The target was a cupin domain-containing protein: MHITRLADAKPFDPPGHRGVGPVRLQGGETAPTEGITVALSHYLPGGQAEMAPQPAETVYVVVAGELVVISEGTEETLRLYDSAHFTAGTLRQVTNRTQLPASILVIRPTGG

The starting nanobody, numbered sequentially here rather than by an antibody scheme, was: EVQLVESGGGLVQAGGSLRLSCVASGIKVRYNYLAWYRQPPGNERDWVATIFGTTILYADSVKGRFTVSRDNAKNTLYLQMNSLEPEDTATYYCWDELNSIWGQGTLVTVSS

Computed backbone of the complex, before any changes:
């Protein structure tokens, strides 16, 4: 069992994101995993991840606030505990259109 | 410690070819989400290509001209660039999503 305390979770700065503060919960150098990675991404009001392909199979789970996801010509608002699944290569955009912060878990496979 | 080191940049005439390398340590290129980005002079970094497992994705501007491959024994990611244009002039970077690590970059200059 490996526990990552949130206070020790490393922030990172993915390209194509504005007003978004993600931290790594499981995976990467400080919390190595065999096949699963978990990030926690915080979206400020107006925060956005630009339209971009998902590099791998990806699941989002909303854990605070709400987020608008645009993918494959469809726009959906995800609220607390709503989840979305994306296949590798699927284009998506994510926007916080509200006046409150929003947060998602981002779950992806890793090679290792 | 995760490190990425790019090489193979240089001056090339339009219509020419170059092969860039990204040598990795602390991760395995076979399994990790890796990407190529480029930063034209005075501009932001632009996405070029992504590899994860058997999935390879390309930006529209390089499709058909650039090819990503890897050599797992040498733990190296390659970018084969053909039919180079002056607009391809940039510093090219390798990116590891999981650890949020950039390489130092390698400069490609395409002369007309």
């Amino acid at each position: 069992m490996h526990i990552t305390r949130l206070a020790d979770a490393k922030p990172f700065d993915p390209p194509g994101h504005r007003g978004v503060g993600p931290v790594r919960l499981q995976g990467g150098e400080t919390a190595p995993t065999e096949g699963i990675t978990v990030a926690l991404s915080h979206y400020l009001p107006g925060g956005q991840a630009e339209m971009a392909p998902q590099p791998a199979e990806t699941v989002y789970v909303v854990v605070a606030g709400e987020l608008v996801v645009i993918s494959e010509g469809t726009e959906e608002t995800l609220r607390l505990y709503d989840s979305a699944h994306f296949t590798a290569g699927t284009l998506r955009q994510v926007t916080n259109r509200t006046q409150l912060p929003a947060s998602i878990l981002v779950i992806r496979p890793t090679g290792g | 410690e995760v490190q990425l080191v790019e090489s193979g940049g240089g001056l090339v005439q339009a219509g020419g070819s170059l092969r860039l390398s990204c040598v990795a340590s602390g991760i395995k290129v076979r399994y990790n989400y890796l990407a190529w980005y480029r930063q034209p002079p005075g501009n932001e970094r632009d996405w070029v290509a992504t590899i994860f497992g058997t999935t390879i994705l390309y930006a529209d501007s390089v499709k058909g001209r650039f090819t990503v491959s890897r050599d797992n024994a040498k733990n190296t990611l390659y970018l084969q660039m053909n039919s180079l244009e002056p607009e391809d002039t940039a510093t090219y970077y390798c990116w590891d999503e999981l650890n949020s690590i950039w390489g130092q970059g390698t400069l490609v200059t395409v002369s007309s």

All structures and outcomes below were computed predictions, and none was checked by experiment.

With the binder's asparagine 99 changed to serine, the first mutant was expected to bind more weakly than the starting design, which remained the incumbent. Asn99, in CDR3, had rested against target Gly28 and hydrogen-bonded to the backbone of Glu29. The mutant could not be placed reliably, perhaps because serine was too short to do the same.

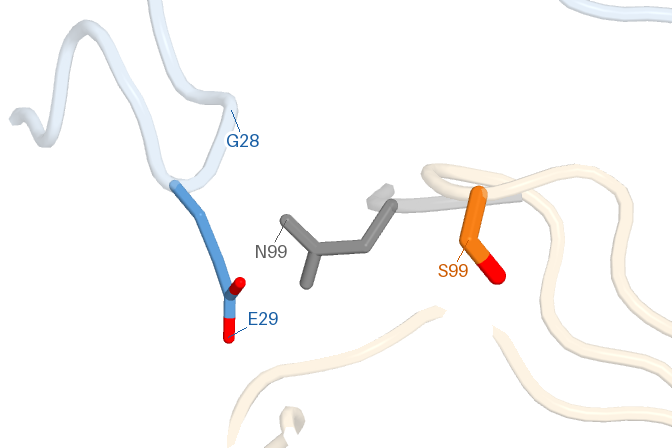
Asparagine 99 (gray) to serine (orange), with target Gly28 and Glu29 in blue. Here and below, any dashes link polar atoms that lie close in one sampled model; the text counts only contacts that most of the models share.

Leucine 98 to phenylalanine was examined with serine 100 to lysine, and predicted binding was diminished. In CDR3, Leu98 had lain against target Gly27, Gly28 and Thr37, and Ser100 against target Phe12. Either larger side chain might have crowded the interface, but no dependable complex emerged to show which.

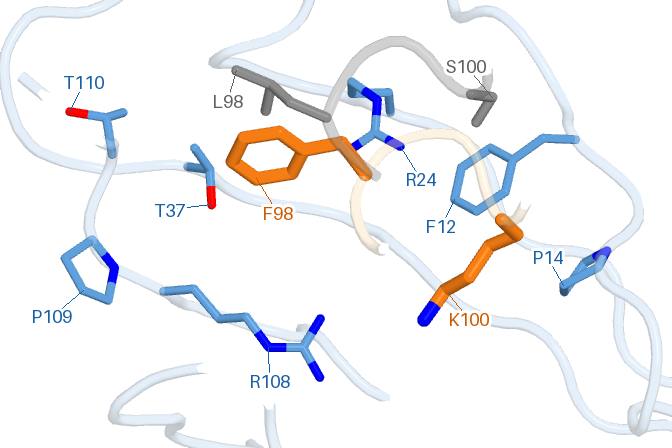
Leucine 98 to phenylalanine and serine 100 to lysine, with target Phe12, Arg24 and Thr37.

Leucine 98 to asparagine with asparagine 99 to arginine appeared detrimental to modelled binding. The binder's placement became uncertain, plausibly because the pair disturbed both leucine's nonpolar packing and the hydrogen bond to target Glu29.

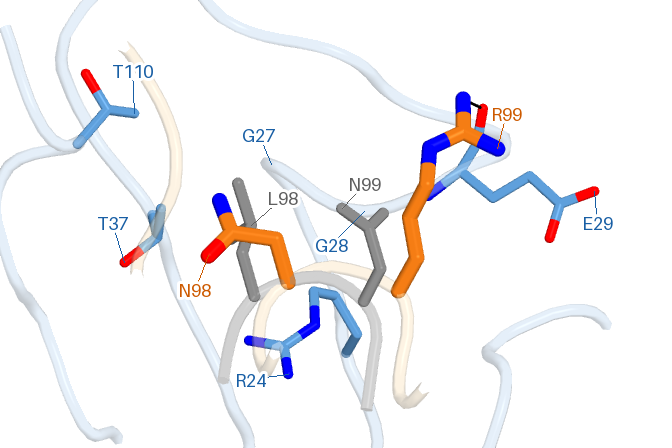
Leucine 98 to asparagine and asparagine 99 to arginine, with target Gly27, Gly28, Glu29 and Thr37.

The leucine 98 to isoleucine mutant was expected to bind about as tightly as the incumbent and was not adopted. Ile98 still touched target Thr37 and traded the glycine contacts for a hydrogen bond from its backbone to Arg24. Binder Tyr33 gained packing against target Pro109, while binder Glu97 lost its salt bridge to Arg24, so gains and losses seemed to cancel.

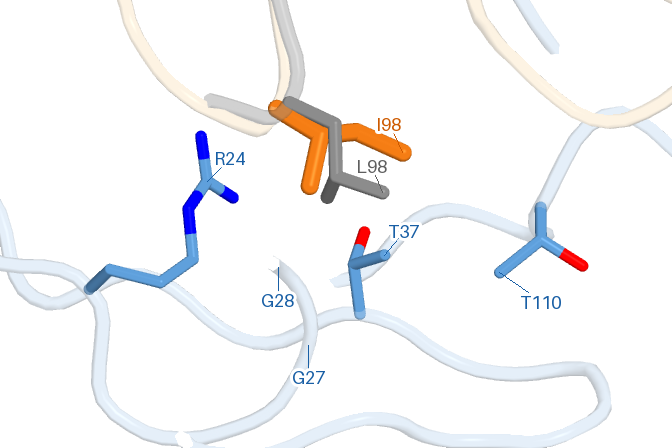
Leucine 98 to isoleucine, with target Arg24, Gly27, Gly28 and Thr37.

Next came threonine 55 to serine with leucine 98 to tryptophan, and computed binding weakened. Thr55, in CDR2, had only grazed target Ala88, so suspicion fell on fitting a bulky indole beside target Gly27, Gly28 and Thr37, although the complex was too uncertain to confirm this.

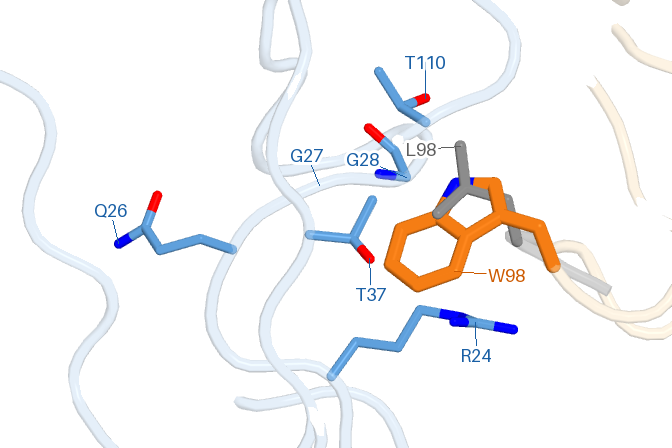
Leucine 98 to tryptophan, with target Arg24, Gly27, Gly28 and Thr37.

Threonine 55 to serine alone appeared inconsequential for predicted binding, and the incumbent stayed. Ser55 made no lasting contact, and binder Leu57 slipped off target Pro53 at no evident cost. This pointed to tryptophan as the previous mutant's liability.

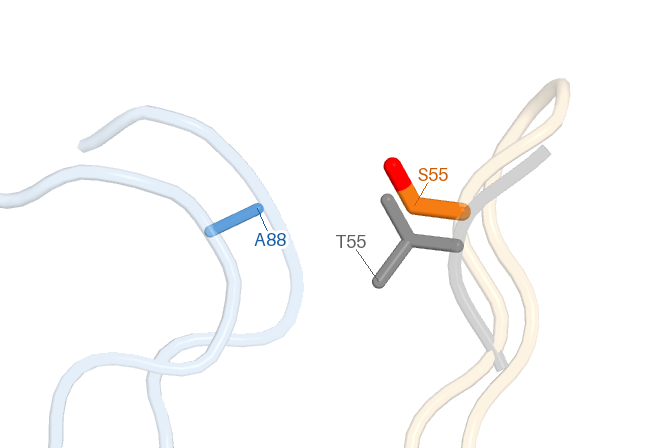
Threonine 55 to serine, with target Ala88.

The mutant combining tyrosine 31 to arginine with asparagine 99 to aspartate was expected to bind more tightly and became the incumbent. In CDR1, Arg31 preserved tyrosine's packing and backbone pairing with target Gly111, and its long side chain added a hydrogen bond to that backbone. Asp99, similar in shape to asparagine, kept the same contacts. Elsewhere, packing against target Pro55 and Pro109 increased, while the salt bridge to Arg24 and binder Leu98's contact with Gly28 were lost. Neither mutation could be credited alone.

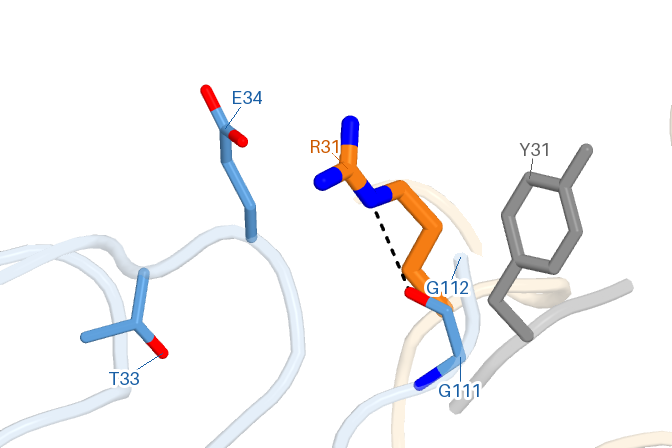
Tyrosine 31 to arginine, with target Thr33, Glu34, Gly111 and Gly112.

Tyrosine 33 to arginine was tried with threonine 55 to valine, and predicted binding fell. Tyr33, in CDR1, had contacted target Pro55, Ala56, Arg108 and Pro109. Arg33 kept the hydrogen bond to the Pro109 backbone and added one to target Thr37, but brought a probably repulsive positive charge near Arg24 and Arg108. Binder Arg31 also lost part of its hold on Gly111, while Val55 stayed peripheral.

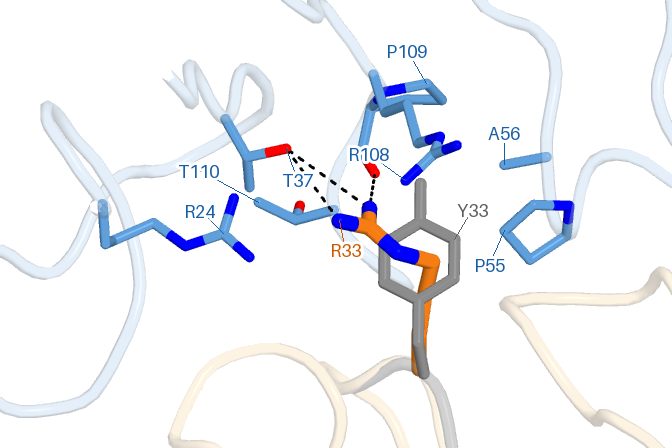
Tyrosine 33 to arginine, with target Arg24, Thr37, Pro55, Arg108 and Pro109.

Phenylalanine 52 to tyrosine with serine 100 to lysine appeared severely detrimental to modelled binding, leaving no credible complex. Phe52, in CDR2, had nestled against target Ala56 and Pro109 through Gly111, where an added hydroxyl might fit poorly. Lysine beside target Phe12 was also suspect, having featured in an earlier setback.

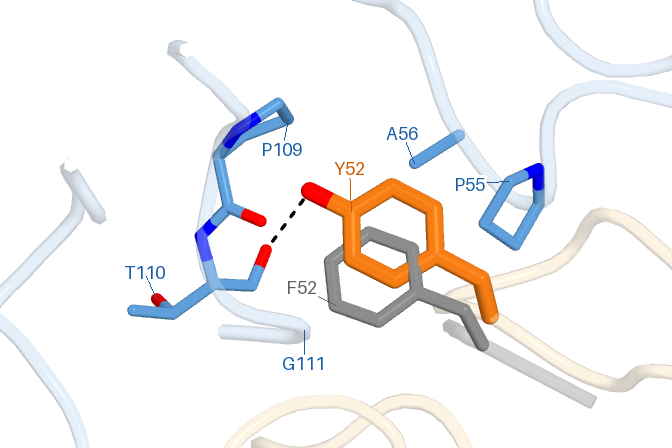
Phenylalanine 52 to tyrosine, with target Ala56, Pro109, Thr110 and Gly111.

With arginine 31 to valine and glutamate 97 to leucine, the binder was expected to bind far more weakly than the incumbent. It found no settled orientation. These nonpolar side chains could reproduce neither Arg31's side-chain hydrogen bond to target Gly111 nor the salt bridge from Glu97, in CDR3, to target Arg108, and either loss could have mattered.

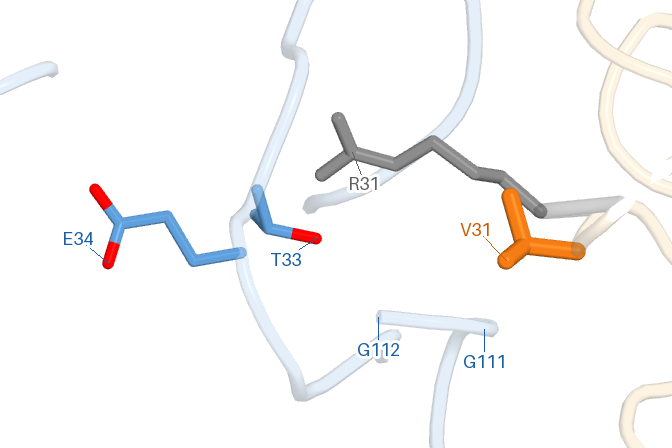
Arginine 31 to valine, overlaid on the incumbent's pose, with target Thr33, Glu34, Gly111 and Gly112.

Tyrosine 33 to isoleucine was paired with glutamate 97 to lysine, and computed binding dropped steeply. Isoleucine gave up the aromatic ring, but reversing the charge facing target Arg108 seemed the likelier cause. Without a trustworthy structure, that remained an inference.

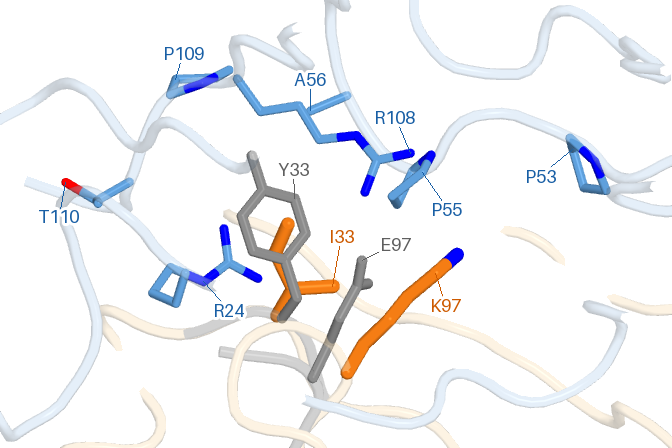
Tyrosine 33 to isoleucine and glutamate 97 to lysine, overlaid on the incumbent's pose, with target Arg24, Pro55 and Arg108.

Reverting arginine 31 to tyrosine while changing phenylalanine 52 to leucine appeared harmful to predicted binding. Tyr31 kept the backbone pairing with target Gly111 and leaned on Gly112, but lacked arginine's extra hydrogen bond. The smaller Leu52 no longer reached target Ala56, and binder Tyr33 lost its packing against Pro109, so both mutations may have contributed.

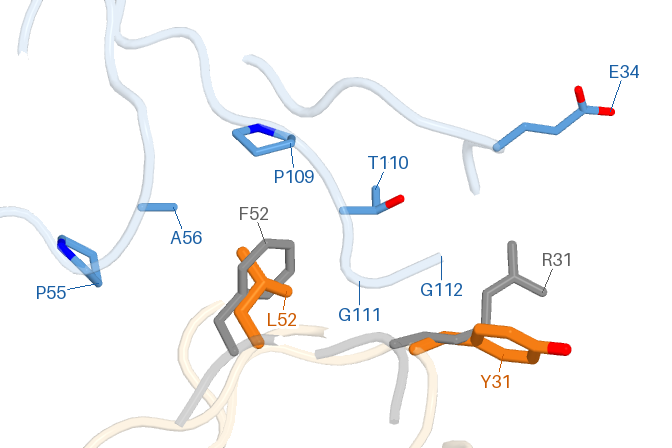
Arginine 31 to tyrosine and phenylalanine 52 to leucine, with target Ala56, Pro109, Gly111 and Gly112.

The tyrosine 33 to valine mutant was expected to bind more tightly and replaced the incumbent. Val33 touched only target Pro55, giving up Ala56, Arg108 and Pro109. However, binder Glu97 regained its salt bridge to target Arg24, and Arg31 exchanged its side-chain contacts with Gly111 for target Thr33 and Thr110. A smaller residue may have let its neighbours settle more favorably.

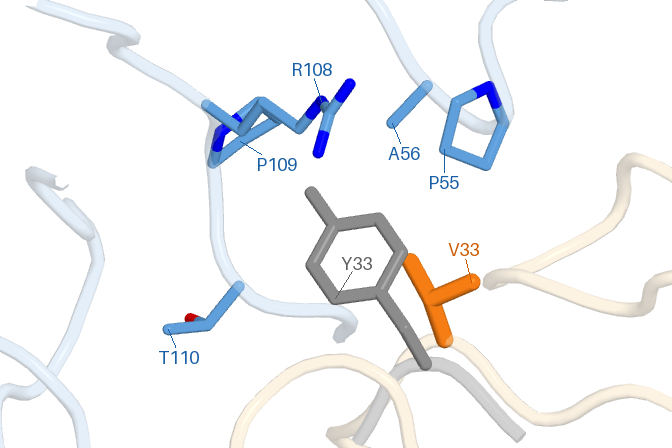
Tyrosine 33 to valine, with target Pro55, Ala56, Arg108 and Pro109.

Isoleucine 56 to lysine was examined next; predicted binding was enhanced, and the mutation was carried forward. Neither residue at this CDR2 position engaged the target consistently. Binder Arg30 newly touched target Gly112, but the contacts did not really explain the gain.

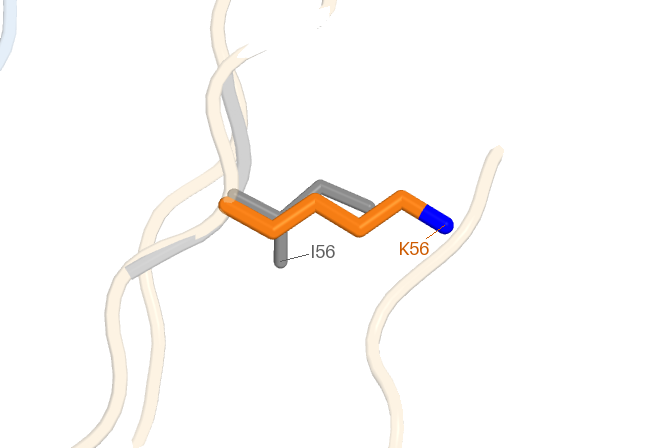
Isoleucine 56 to lysine, with no target residue close enough to draw.

Valine 29 to isoleucine appeared strongly detrimental to computed binding. Neither side chain made a persistent target contact, yet binder Arg30 left target Gly112, and hydrogen bonds from binder Arg31 to target Gly27 and from the Leu98 backbone to target Arg24 disappeared. The extra bulk may have displaced CDR1 and, through it, CDR3.

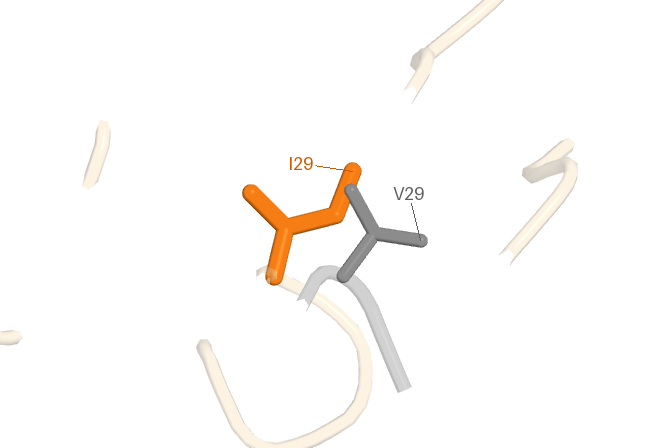
Valine 29 to isoleucine, with no target residue near enough to show.

The mutant carrying valine 33 to proline and leucine 98 to tyrosine was expected to bind more tightly and took over as incumbent. Pro33 stayed against target Pro55. Tyr98 retained target Arg24 and Thr37, left Gly27, and extended across Arg108, Pro109 and Thr110, hydrogen-bonding to the Pro109 backbone. Binder Arg31 returned from target Gly27 and Thr33's side chain to Gly111. Tyr98 seemed to fill space that Tyr33 had once occupied, though the mutations were not tested separately.

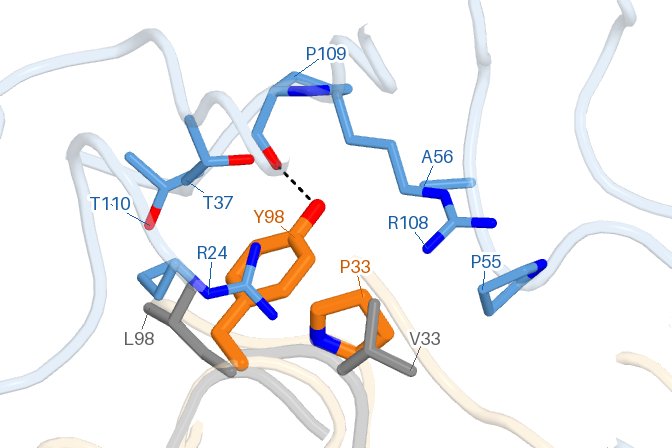
Valine 33 to proline and leucine 98 to tyrosine, with target Arg24, Thr37, Pro55, Arg108 and Pro109.

Proline 33 to tyrosine was combined with tyrosine 98 to aspartate, and modelled binding was greatly diminished. Tyr33 recovered its old contacts, but Asp98 kept only its backbone hydrogen bond to target Arg24, and packing shifted around binder Phe52, Leu57, Trp95 and Glu97. A ring at position 33 apparently could not compensate for a short, charged residue at 98.

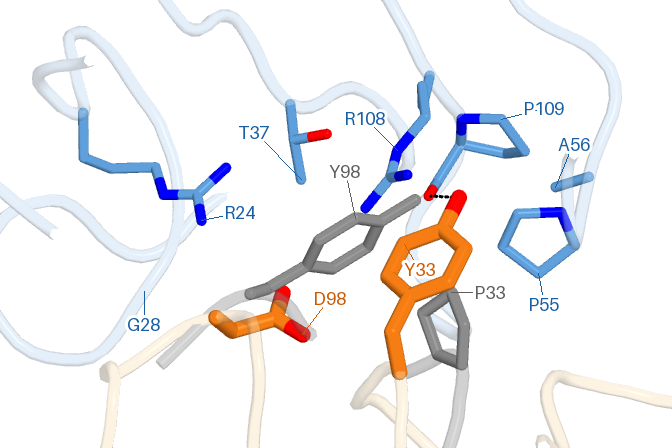
Proline 33 to tyrosine and tyrosine 98 to aspartate, with target Arg24, Thr37, Pro55, Arg108 and Pro109.

The best design therefore carried Arg31, Pro33, Lys56, Tyr98 and Asp99. Its interface was modelled with confidence, and it was predicted to bind far better than the starting nanobody: EVQLVESGGGLVQAGGSLRLSCVASGIKVRRNPLAWYRQPPGNERDWVATIFGTTKLYADSVKGRFTVSRDNAKNTLYLQMNSLEPEDTATYYCWDEYDSIWGQGTLVTVSS

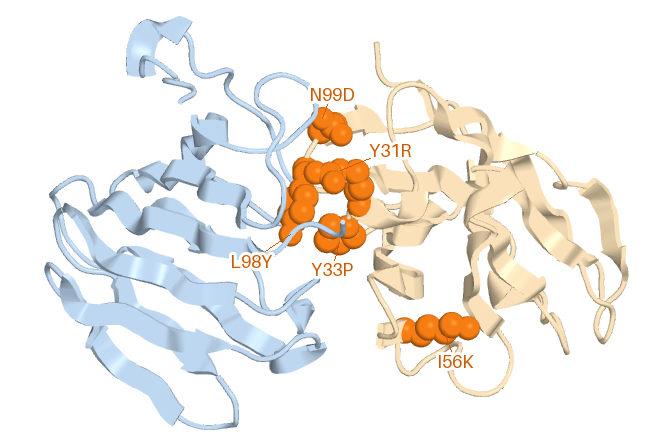
The final complex, with the target pale blue, the binder pale orange and the mutated side chains as orange spheres.

Overall, the predictions favored a CDR3 with glutamate at 97 facing target Arg108, tyrosine at 98 spanning target Arg24, Thr37 and Arg108 through Thr110, and aspartate or asparagine at 99 reaching the Glu29 backbone. In CDR1 they favored a compact nonpolar residue at 33 against target Pro55 and arginine at 31 by Gly111, although the preferences for Arg31, Pro33, Tyr98 and Asp99 came from paired mutations. Binder Phe52 covered target Ala56, Pro109 and Thr110, while the unvaried Tyr37, Trp47, Trp95 and Trp102 met other target prolines. Away from direct contact, valine was preferred at 29 and lysine at 56.

The predictions argued against isoleucine at 29 and serine at 99. Less directly, through paired mutations, they also disfavored positive charge at 33, 97 or 100, replacing Phe52 or Glu97, and tryptophan or a short polar residue at 98.